# Reading a Predicted Interface, One Change at a Time

Target, an MPN domain-containing protein from Chloroflexota: MRISGSCLHQIFSHAIEAYPYECFGFLVGMEHQGGVVHRVERGNNVLHGQPARFEMDAVDFVRTVEAAEHTGMAVIGFYHSHPDWPAIPSREDLKRAWSGHYYLIVSVIERHPATVTVWRLADDAPHRFLEVPLEVTETA

Starting design, a minibinder of 68 residues: MSAADARAIRARLRPLMRIVVRLYRRVRRRARRNDDDDDDDDDDEEIRKILLEIFMFLYQMYRKVASQ

The predicted pose of the binder on its target:
Amino acid sequence: MRISGSCLHQIFSHAIEAYPYECFGFLVGMEHQGGVVHRVERGNNVLHGQPARFEMDAVDFVRTVEAAEHTGMAVIGFYHSHPDWPAIPSREDLKRAWSGHYYLIVSVIERHPATVTVWRLADDAPHRFLEVPLEVTETA
Amino acid sequence: MSAADARAIRARLRPLMRIVVRLYRRVRRRARRNDDDDDDDDDDEEIRKILLEIFMFLYQMYRKVASQ
């Protein structure tokens, strides 16, 4: 998966602002040639800022899908942060995962972004994540 | 699948996705207006999760057809 430095910076800013809580958002771009992220959108709180209830609001998702289509793009994946935890999918991440999407995880250690990884569900083992190479580009 | 078939399928999927979102909004609004007990919130939460799963399925199909 390819992502612009600008998009990655926006994800880092969101993760730092949310620390020590998890942040969530959307990866918007093109699926061609292993996926290209051109834009990121922050996910809103799923009500009242409860840290243990990080769920996607379907209204936010639909708005993001519609906005992406207006510009010839799609929601191709999601991002979230792991405060003080490795950038490795949890069991909860696996339970909530959808095939055909990229999952970007940013580890934030003591308010500092440390690692970034990208994952997809395996086609032959749908309950297992496979790490996908991440390339940071100069342009969107 | 033909390009004409792909366009027809997308035209069917988009209204279904919008119907699912409309139902999701209705359930969320109902949960906030209900002054019964808190047990109704658990049922509405389950319904919202099911509706999101249906939406994700429809969107996955929509993307696969659009990539043809």
């Amino acid at each position: 998966m390819r992502i612009s430095g600008s998009c990655l910076h926006q994800i880092f800013s969101h993760a730092i602002e949310a620390y020590p809580y998890e942040c969530f958002g959307f990866l918007v771009g093109m699926e061609h040639q292993g996926g290209v992220v051109h834009r990121v959108e922050r996910g809103n709180n799923v009500l009242h800022g409860q840290p243990a209830r990080f769920e996607m609001d379907a209204v936010d998702f639909v708005r993001t899908v519609e906005a992406a289509e207006h510009t010839g793009m799609a929601v191709i994946g999601f991002y979230h942060s792991h405060p003080d935890w490795p950038a490795i999918p949890s069991r909860e991440d696996l339970k909530r995962a959808w095939s055909g999407h990229y999952y970007l995880i940013v580890s934030v250690i003591e308010r500092h972004p440390a690692t970034v990884t990208v994952w997809r569900l395996a086609d032959d083992a749908p309950h297992r994540f496979l790490e996908v190479p991440l390339e940071v580009t100069e342009t969107a | 699948m033909s390009a004409a078939d792909a366009r027809a399928i997308r035209a069917r999927l988009r209204p279904l996705m919008r119907i699912v979102v409309r139902l999701y909004r209705r359930v969320r609004r109902r949960a906030r207006r209900n002054d019964d007990d808190d047990d109704d919130d658990d049922d509405d939460e389950e319904i919202r999760k099911i509706l999101l799963e249906i939406f994700m399925f429809l969107y996955q199909m929509y993307r696969k057809v659009a990539s043809q």

The target's site has two characters. One part is acidic, with Glu31, Glu55, Asp57 and Glu69. The other is greasy and aromatic, with Ala58, Val59, Phe61, Val62, Val65 and Val75, and Trp98 and His101 on a nearby loop. The binder meets it with two helices. On helix 1, Arg14 and Arg28 form salt bridges with the target's Glu69 and Asp57, while Val21 and Tyr24 rest against its hydrophobic residues. On helix 2, Leu52, Phe55, Met56 and Tyr59 cover the greasy part, and Arg63 pairs with the target's Glu31.

No binding has been measured here: the structures and the outcomes are all computed predictions. Each mutant is compared with the baseline, the best design so far, and replaces it only if it is predicted to bind better. Try to guess each outcome from the chemistry before reading on.

## 1. R28I and M56V

The first mutant makes two changes. On helix 1, Arg28 forms a salt bridge with the target's Asp57, and R28I puts a greasy side chain there. On helix 2, Met56 packs against the target's Phe61, Phe78 and Trp98, and M56V shortens it.

Predicted binding is about level with the baseline, which stays. Ile28 only grazes Asp57 and Val59, and Val56 keeps Phe61 and Trp98 but loses Phe78. Binder residues Tyr24, Leu52 and Glu53 pick up new contacts, which may offset the losses.

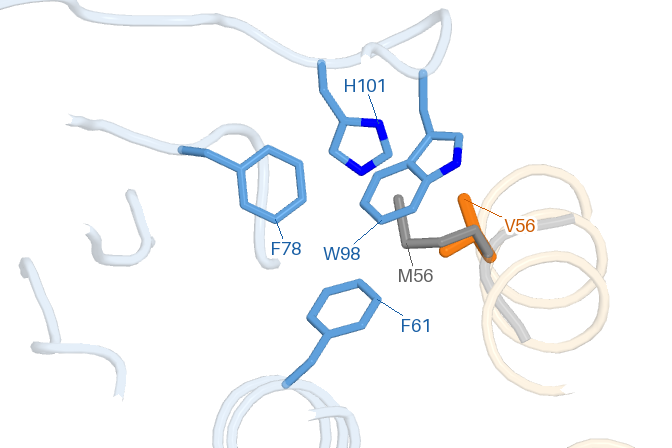
Close-up of M56V, with the old side chain in gray, the new one in orange and the target's Phe61, Phe78, Trp98 and His101 in blue. These views use one predicted model apiece and draw its polar contacts as dashes; a bond that most other predictions lack is treated as absent in the text.

## 2. R18K and Y59F

Arg18, on helix 1, has no steady target contact, and R18K keeps its positive charge. Tyr59, on helix 2, packs against the target's Phe61, Val65 and Val75 and hydrogen-bonds to the backbone of Val75. Y59F removes only the hydroxyl.

This mutant is much less likely to bind, by the model, so the baseline is unchanged. No reliable placement of the binder emerges, leaving no new contacts to read. Phenylalanine cannot make the tyrosine's side-chain hydrogen bond, a plausible cause, though the two changes are not separated.

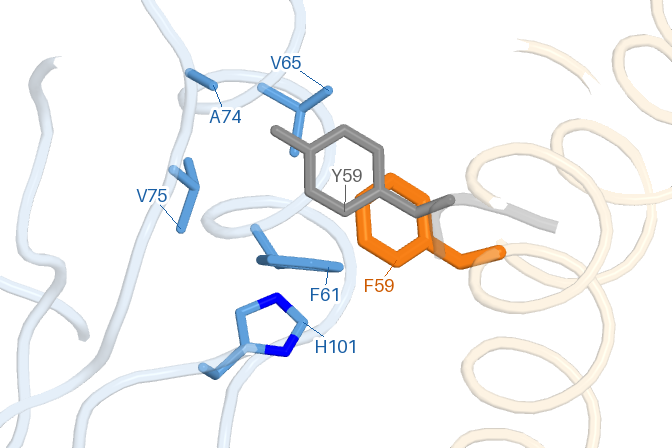
Close-up of Y59F, with the target's Phe61, Val65, Ala74, Val75 and His101.

## 3. R63H

Arg63, on helix 2, is busy: it forms a salt bridge with the target's Glu31, hydrogen-bonds to His101 and to the backbone of Gly100, and packs against His101. R63H swaps it for a shorter side chain that is often uncharged.

The change is predicted to impair binding, and the baseline stands. The model gives no dependable pose for His63. The likely reason is that histidine is a poor stand-in for arginine's reach and lasting positive charge beside Glu31.

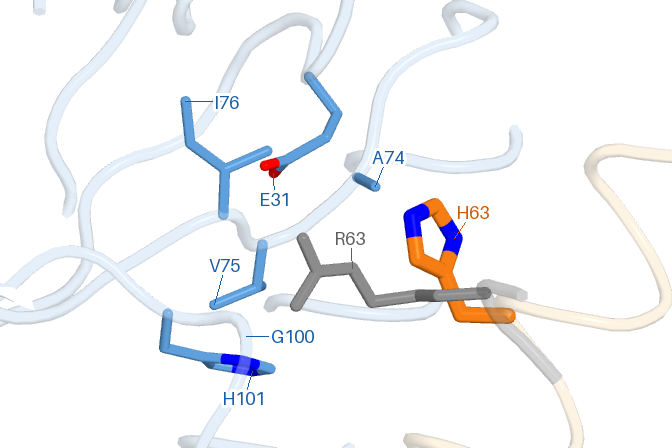
Close-up of R63H, with the target's Glu31, Ala74, Val75, Ile76, Gly100 and His101.

## 4. V21A and L52W

Val21, on helix 1, packs against the target's Val62, and V21A trims it. Leu52, on helix 2, packs against Met56 and Ala58 of the target, and L52W replaces it with a large aromatic.

Together the changes are computed to be favorable, and this mutant becomes the baseline. The binder shifts on the target. Ala21 now rests against Ala58 and Val59, Trp52 packs against the target's Trp98, and the binder's Arg25 gains salt bridges with Asp57 and Asp60. Arg28 loses its bridge to Asp57. Aromatic packing on Trp98 probably helps, but the gain belongs to the pair.

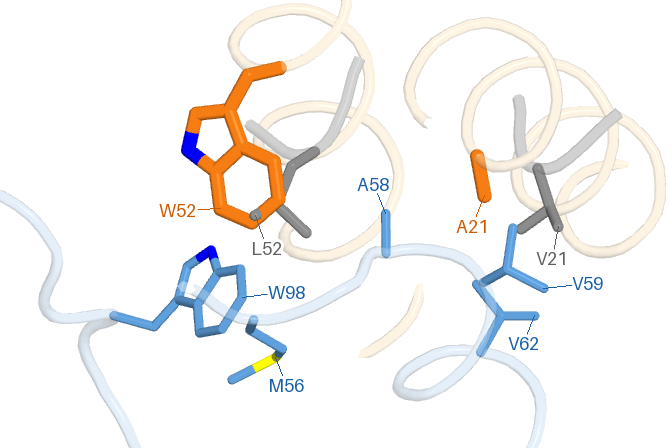
Close-up of L52W and V21A, with the target's Met56, Ala58, Val59, Val62 and Trp98.

## 5. R22Y and R25Y

Both changes put tyrosine on helix 1. Arg22 makes only slight contact with the target's Val59. Arg25 does more: it bridges Asp57 and Asp60 and packs against Val59, although the target's own Arg63, of like charge, is close by.

Predicted binding is far weaker, and the baseline is kept. No trustworthy pose is found for either tyrosine. Losing Arg25's positive charge next to two aspartates is the likeliest problem, though R22Y cannot be ruled out as a contributor.

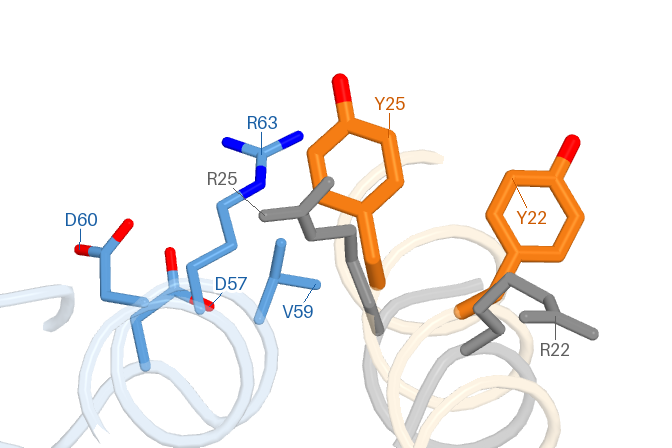
Close-up of R25Y and R22Y, with the target's Asp57, Val59, Asp60 and Arg63.

## 6. R48M and Y59F

Arg48, on helix 2, forms a salt bridge with the target's Glu55, and R48M removes the charge. Y59F returns in the new baseline, where Tyr59 packs against the target's Phe61, Trp98 and His101 and hydrogen-bonds to His101.

The mutant is predicted to bind much worse, so it is not carried forward. Again the model cannot place the binder with confidence. A lost charge pair and a lost hydroxyl could both matter, and this test does not tell them apart.

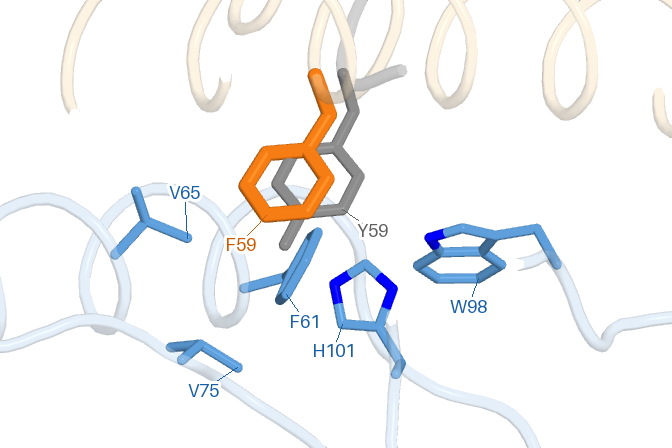
Close-up of Y59F in the shifted pose, with the target's Phe61, Val65, Val75, Trp98 and His101.

## 7. R25M and Y59W

R25M swaps the arginine that bridges Asp57 and Asp60 for a neutral side chain of similar length. Y59W exchanges the tyrosine on Phe61, Trp98 and His101 for a larger aromatic.

Together they are computed to be unfavorable, and the baseline holds. Met25 packs against Asp57 but cannot form a salt bridge. Trp59 keeps its aromatic neighbors and adds Val65, yet the hydrogen bond to His101 is gone. Greater packing area apparently does not make up for the lost polar contacts.

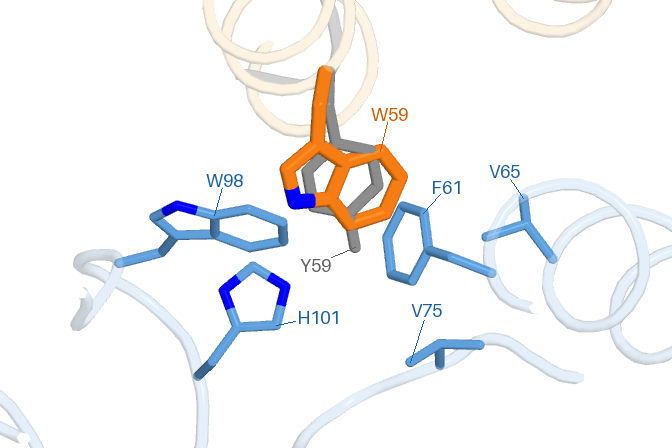
Close-up of Y59W, with the target's Phe61, Val65, Val75, Trp98 and His101.

## 8. Y24F and R25Q

These neighbors sit on helix 1. Tyr24 hydrogen-bonds to the target's Glu55 and packs against Ala58, and Y24F deletes its hydroxyl. R25Q keeps Arg25 polar but takes away its charge.

This mutant is far less likely to bind, by the model, and the baseline remains. No pose is reliable enough to interpret. The loss of positive charge facing Asp57 and Asp60 fits the result, but Y24F may share the blame.

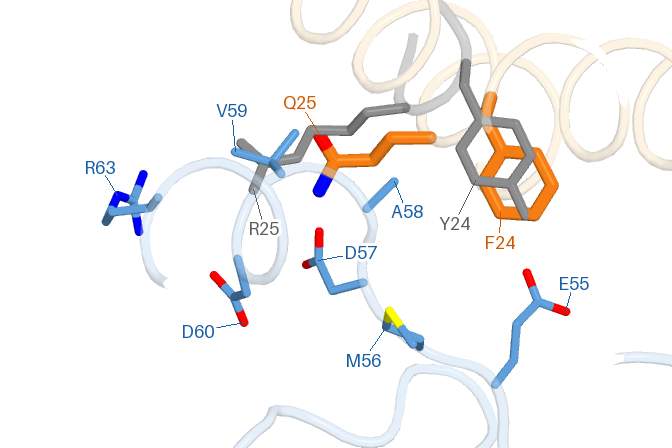
Close-up of R25Q and Y24F, with the target's Glu55, Met56, Asp57, Ala58, Val59, Asp60 and Arg63.

## 9. D5E and R48S

Asp5, on helix 1, has no steady target contact, and D5E preserves its charge. Arg48, on helix 2, forms a salt bridge with the target's Glu55, and R48S gives that up for a small polar side chain.

Predicted binding is stronger, and this mutant is the new baseline. Neither Glu5 nor Ser48 holds a steady contact. Instead, the binder's Arg32 bridges Glu55 and packs against the target's Val46. One arginine seems able to take over from another here, though the pair's effects are not separated.

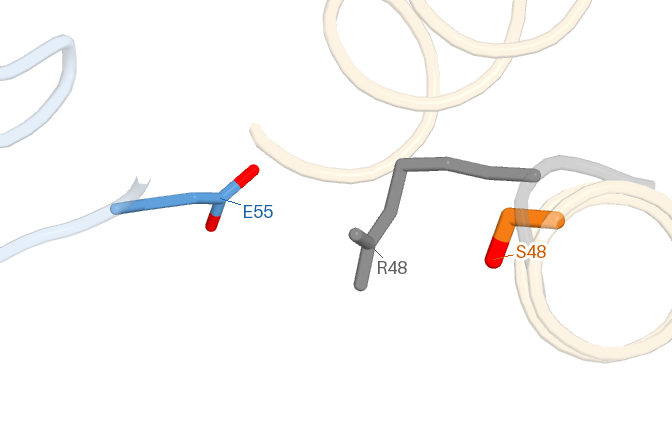
Close-up of R48S, with the target's Glu55.

## 10. D43V

Asp43 lies at the start of helix 2 and has no steady contact with the target. D43V turns a charged side chain into a greasy one.

The model sees almost no difference, and the baseline stays. Val43 makes no steady contact either, which fits a position away from the interface.

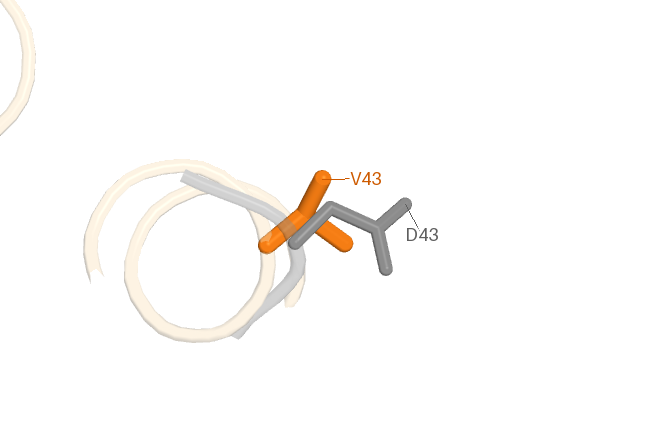
Close-up of D43V, with no target residue near enough to be drawn.

## 11. Y62F

Tyr62, on helix 2, packs against the target's Glu69 and hydrogen-bonds to it. Y62F keeps the ring and drops the hydroxyl.

The mutant is predicted to bind about as well as the baseline, which is retained. Phe62 packs against Val65 and Glu69, and the binder's Arg10 forms a salt bridge with Glu69. That new bridge may cover for the missing hydrogen bond.

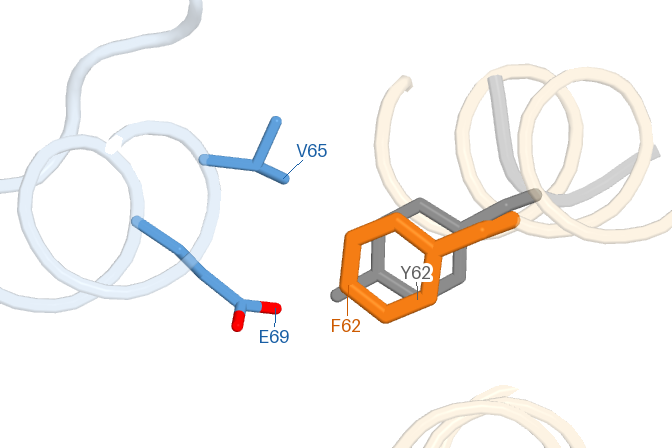
Close-up of Y62F, with the target's Val65 and Glu69.

## 12. R28Q and Y62L

Arg28, on helix 1, now bridges the target's Glu55, and R28Q makes it neutral. Y62L replaces the tyrosine at Glu69 with a smaller greasy side chain.

The pair is predicted to impair binding, leaving the baseline as it was. Gln28 still hydrogen-bonds to Glu55, but Leu62 holds no steady contact. Weaker charge pairing and lost contact at Glu69 are both possible reasons.

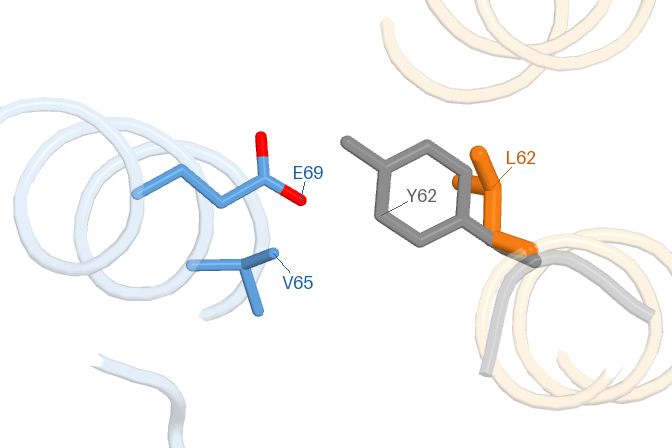
Close-up of Y62L, with the target's Val65 and Glu69.

## 13. Y59K

This change tests position 59 alone. Tyr59 still packs against Phe61, Trp98 and His101 and hydrogen-bonds to His101. Y59K offers a flexible, positively charged chain instead.

It is computed to be strongly unfavorable, and the baseline stands. The model finds no convincing pose. Lysine has no aromatic ring to set against this cluster, the likely cause.

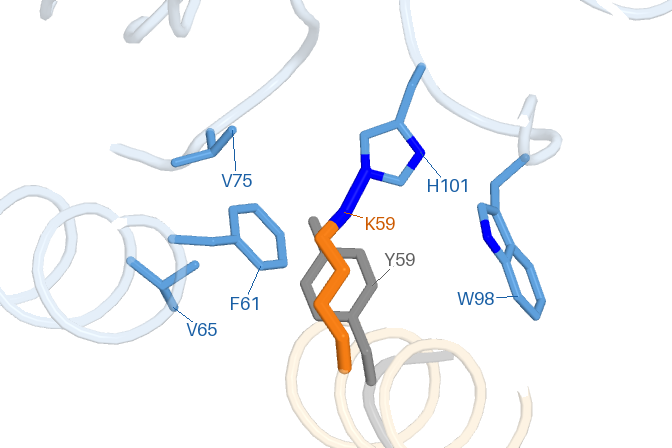
Close-up of Y59K, with the target's Phe61, Val65, Val75, Trp98 and His101.

## 14. Y59Q

Here the same tyrosine gives way to glutamine, which is polar and uncharged and can still hydrogen-bond.

Predicted binding is again much weaker, so the baseline is unchanged. Gln59 keeps only Phe61, losing Trp98 and His101. Polarity without an aromatic ring appears not to be enough.

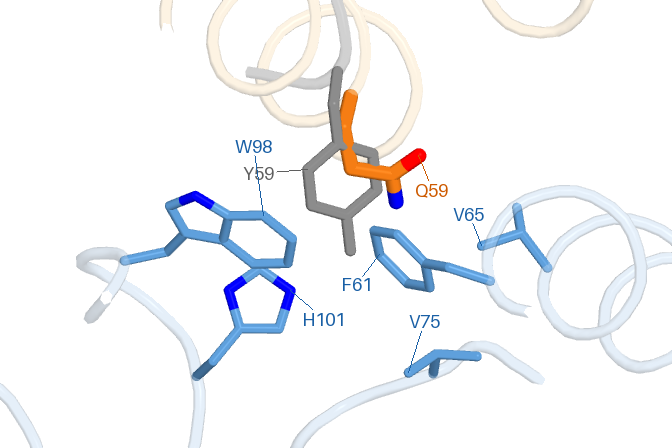
Close-up of Y59Q, with the target's Phe61, Val65, Val75, Trp98 and His101.

## 15. F55L

Phe55, on helix 2, packs against the target's Ala58, Phe61, Val62 and Trp98. F55L trades the ring for a smaller greasy side chain.

The change is predicted to improve binding, and the mutant becomes the baseline. Leu55 itself only brushes Ala58 and Val62. Around it, though, Arg10 bridges Glu69, Ala21 packs against Val62, and Tyr59 reaches Val65. The smaller side chain may let these neighbors settle closer.

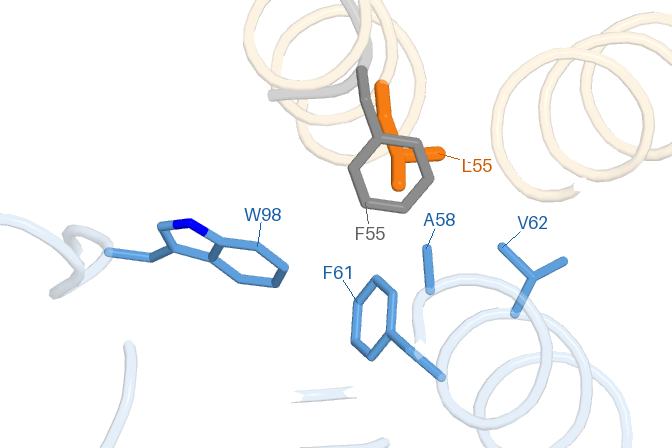
Close-up of F55L, with the target's Ala58, Phe61, Val62 and Trp98.

## 16. S48K and Y62L

Ser48 has no steady target contact, and S48K restores a positive charge near Glu55. Y62L is tried again, now where Tyr62 packs against Val65 and Glu69 and hydrogen-bonds to Glu69.

Predicted binding barely moves, and the baseline is kept. Lys48 bridges Glu55 and Tyr24 gains contacts, but Leu62 has little grip, and Arg10 and Arg28 lose their salt bridges. Gains and losses seem to cancel.

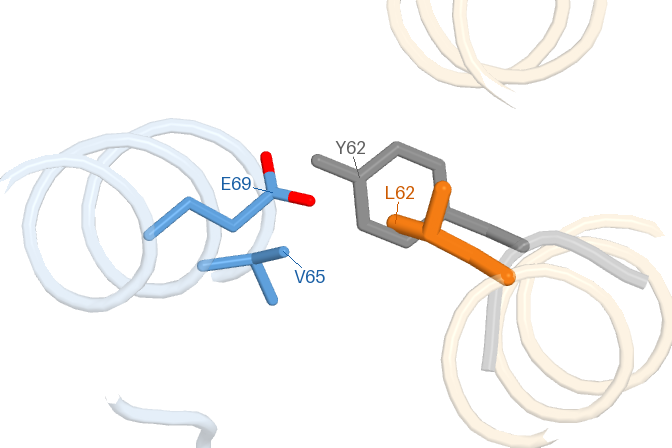
Close-up of Y62L in the current baseline, with the target's Val65 and Glu69.

## 17. S48K and E53N

S48K appears again, beside E53N. Glu53, on helix 2, has no steady target contact in this baseline, and asparagine removes its negative charge.

This mutant is less likely to bind, by the model, and the baseline stays. Lys48 bridges Glu55, and Asn53 packs against and hydrogen-bonds to Trp98. Elsewhere, Arg14 loses its packing on Glu66 and Met17 its packing on Val62. The contacts do not clearly explain the drop.

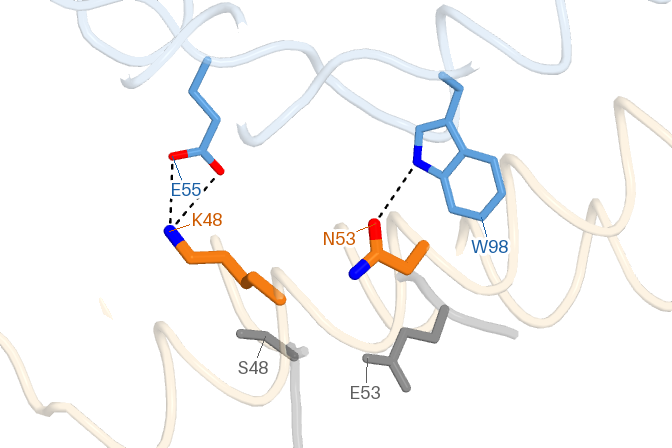
Close-up of E53N and S48K, with the target's Glu55 and Trp98.

## 18. E53N

The last mutant makes the asparagine change alone, at a residue with no steady target contact.

It is predicted to bind about as well as the baseline, which remains in place. Asn53 finds no steady contact this time, so E53N by itself does not account for the previous drop.

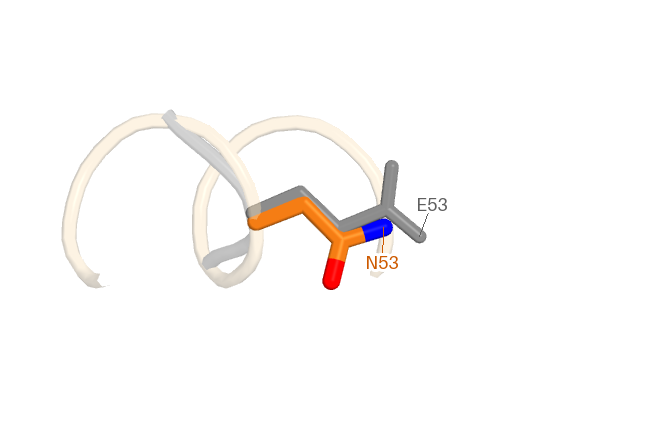
Close-up of E53N, with no target residue near enough to be drawn.

## The final design

The best design carries V21A, L52W, D5E, R48S and F55L, and is predicted to bind far better than the start: MSAAEARAIRARLRPLMRIVARLYRRVRRRARRNDDDDDDDDDDEEISKILWEILMFLYQMYRKVASQ

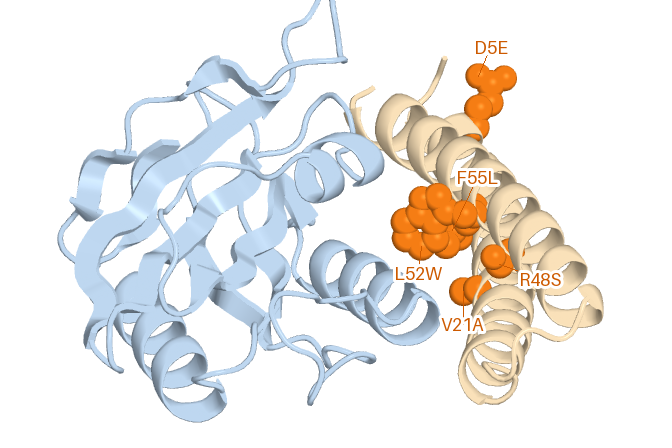
The whole final complex, with the target in pale blue, the binder in pale orange and the side chains that differ from the start as orange spheres.

## What this target wants from a binder

The predictions favor tyrosine at position 59, against the target's Phe61, Val65, Trp98 and His101. Every replacement tried there does worse; lysine and glutamine fail alone, while phenylalanine and tryptophan are tested only alongside other changes.

They also favor arginine where the target is acidic. Arg63 serves Glu31, and histidine is a poor substitute. Arg25 serves Asp57 and Asp60, and all three neutral replacements lose, though always in company. Around Glu55 there is more freedom, since Arg28 and Arg32 both reach it without Arg48.

Greasy positions call for fitted size rather than maximum size: leucine is favored over phenylalanine at 55, and tryptophan at 52 does well paired with alanine at 21. Position 62 tolerates phenylalanine, and leucine in one of two pairings.

What to avoid, on these predictions, is removing the ring at 59 or the positive charge at 25 or 63. Positions without steady contact, such as 43 and 53, offer little to gain from the single changes tried.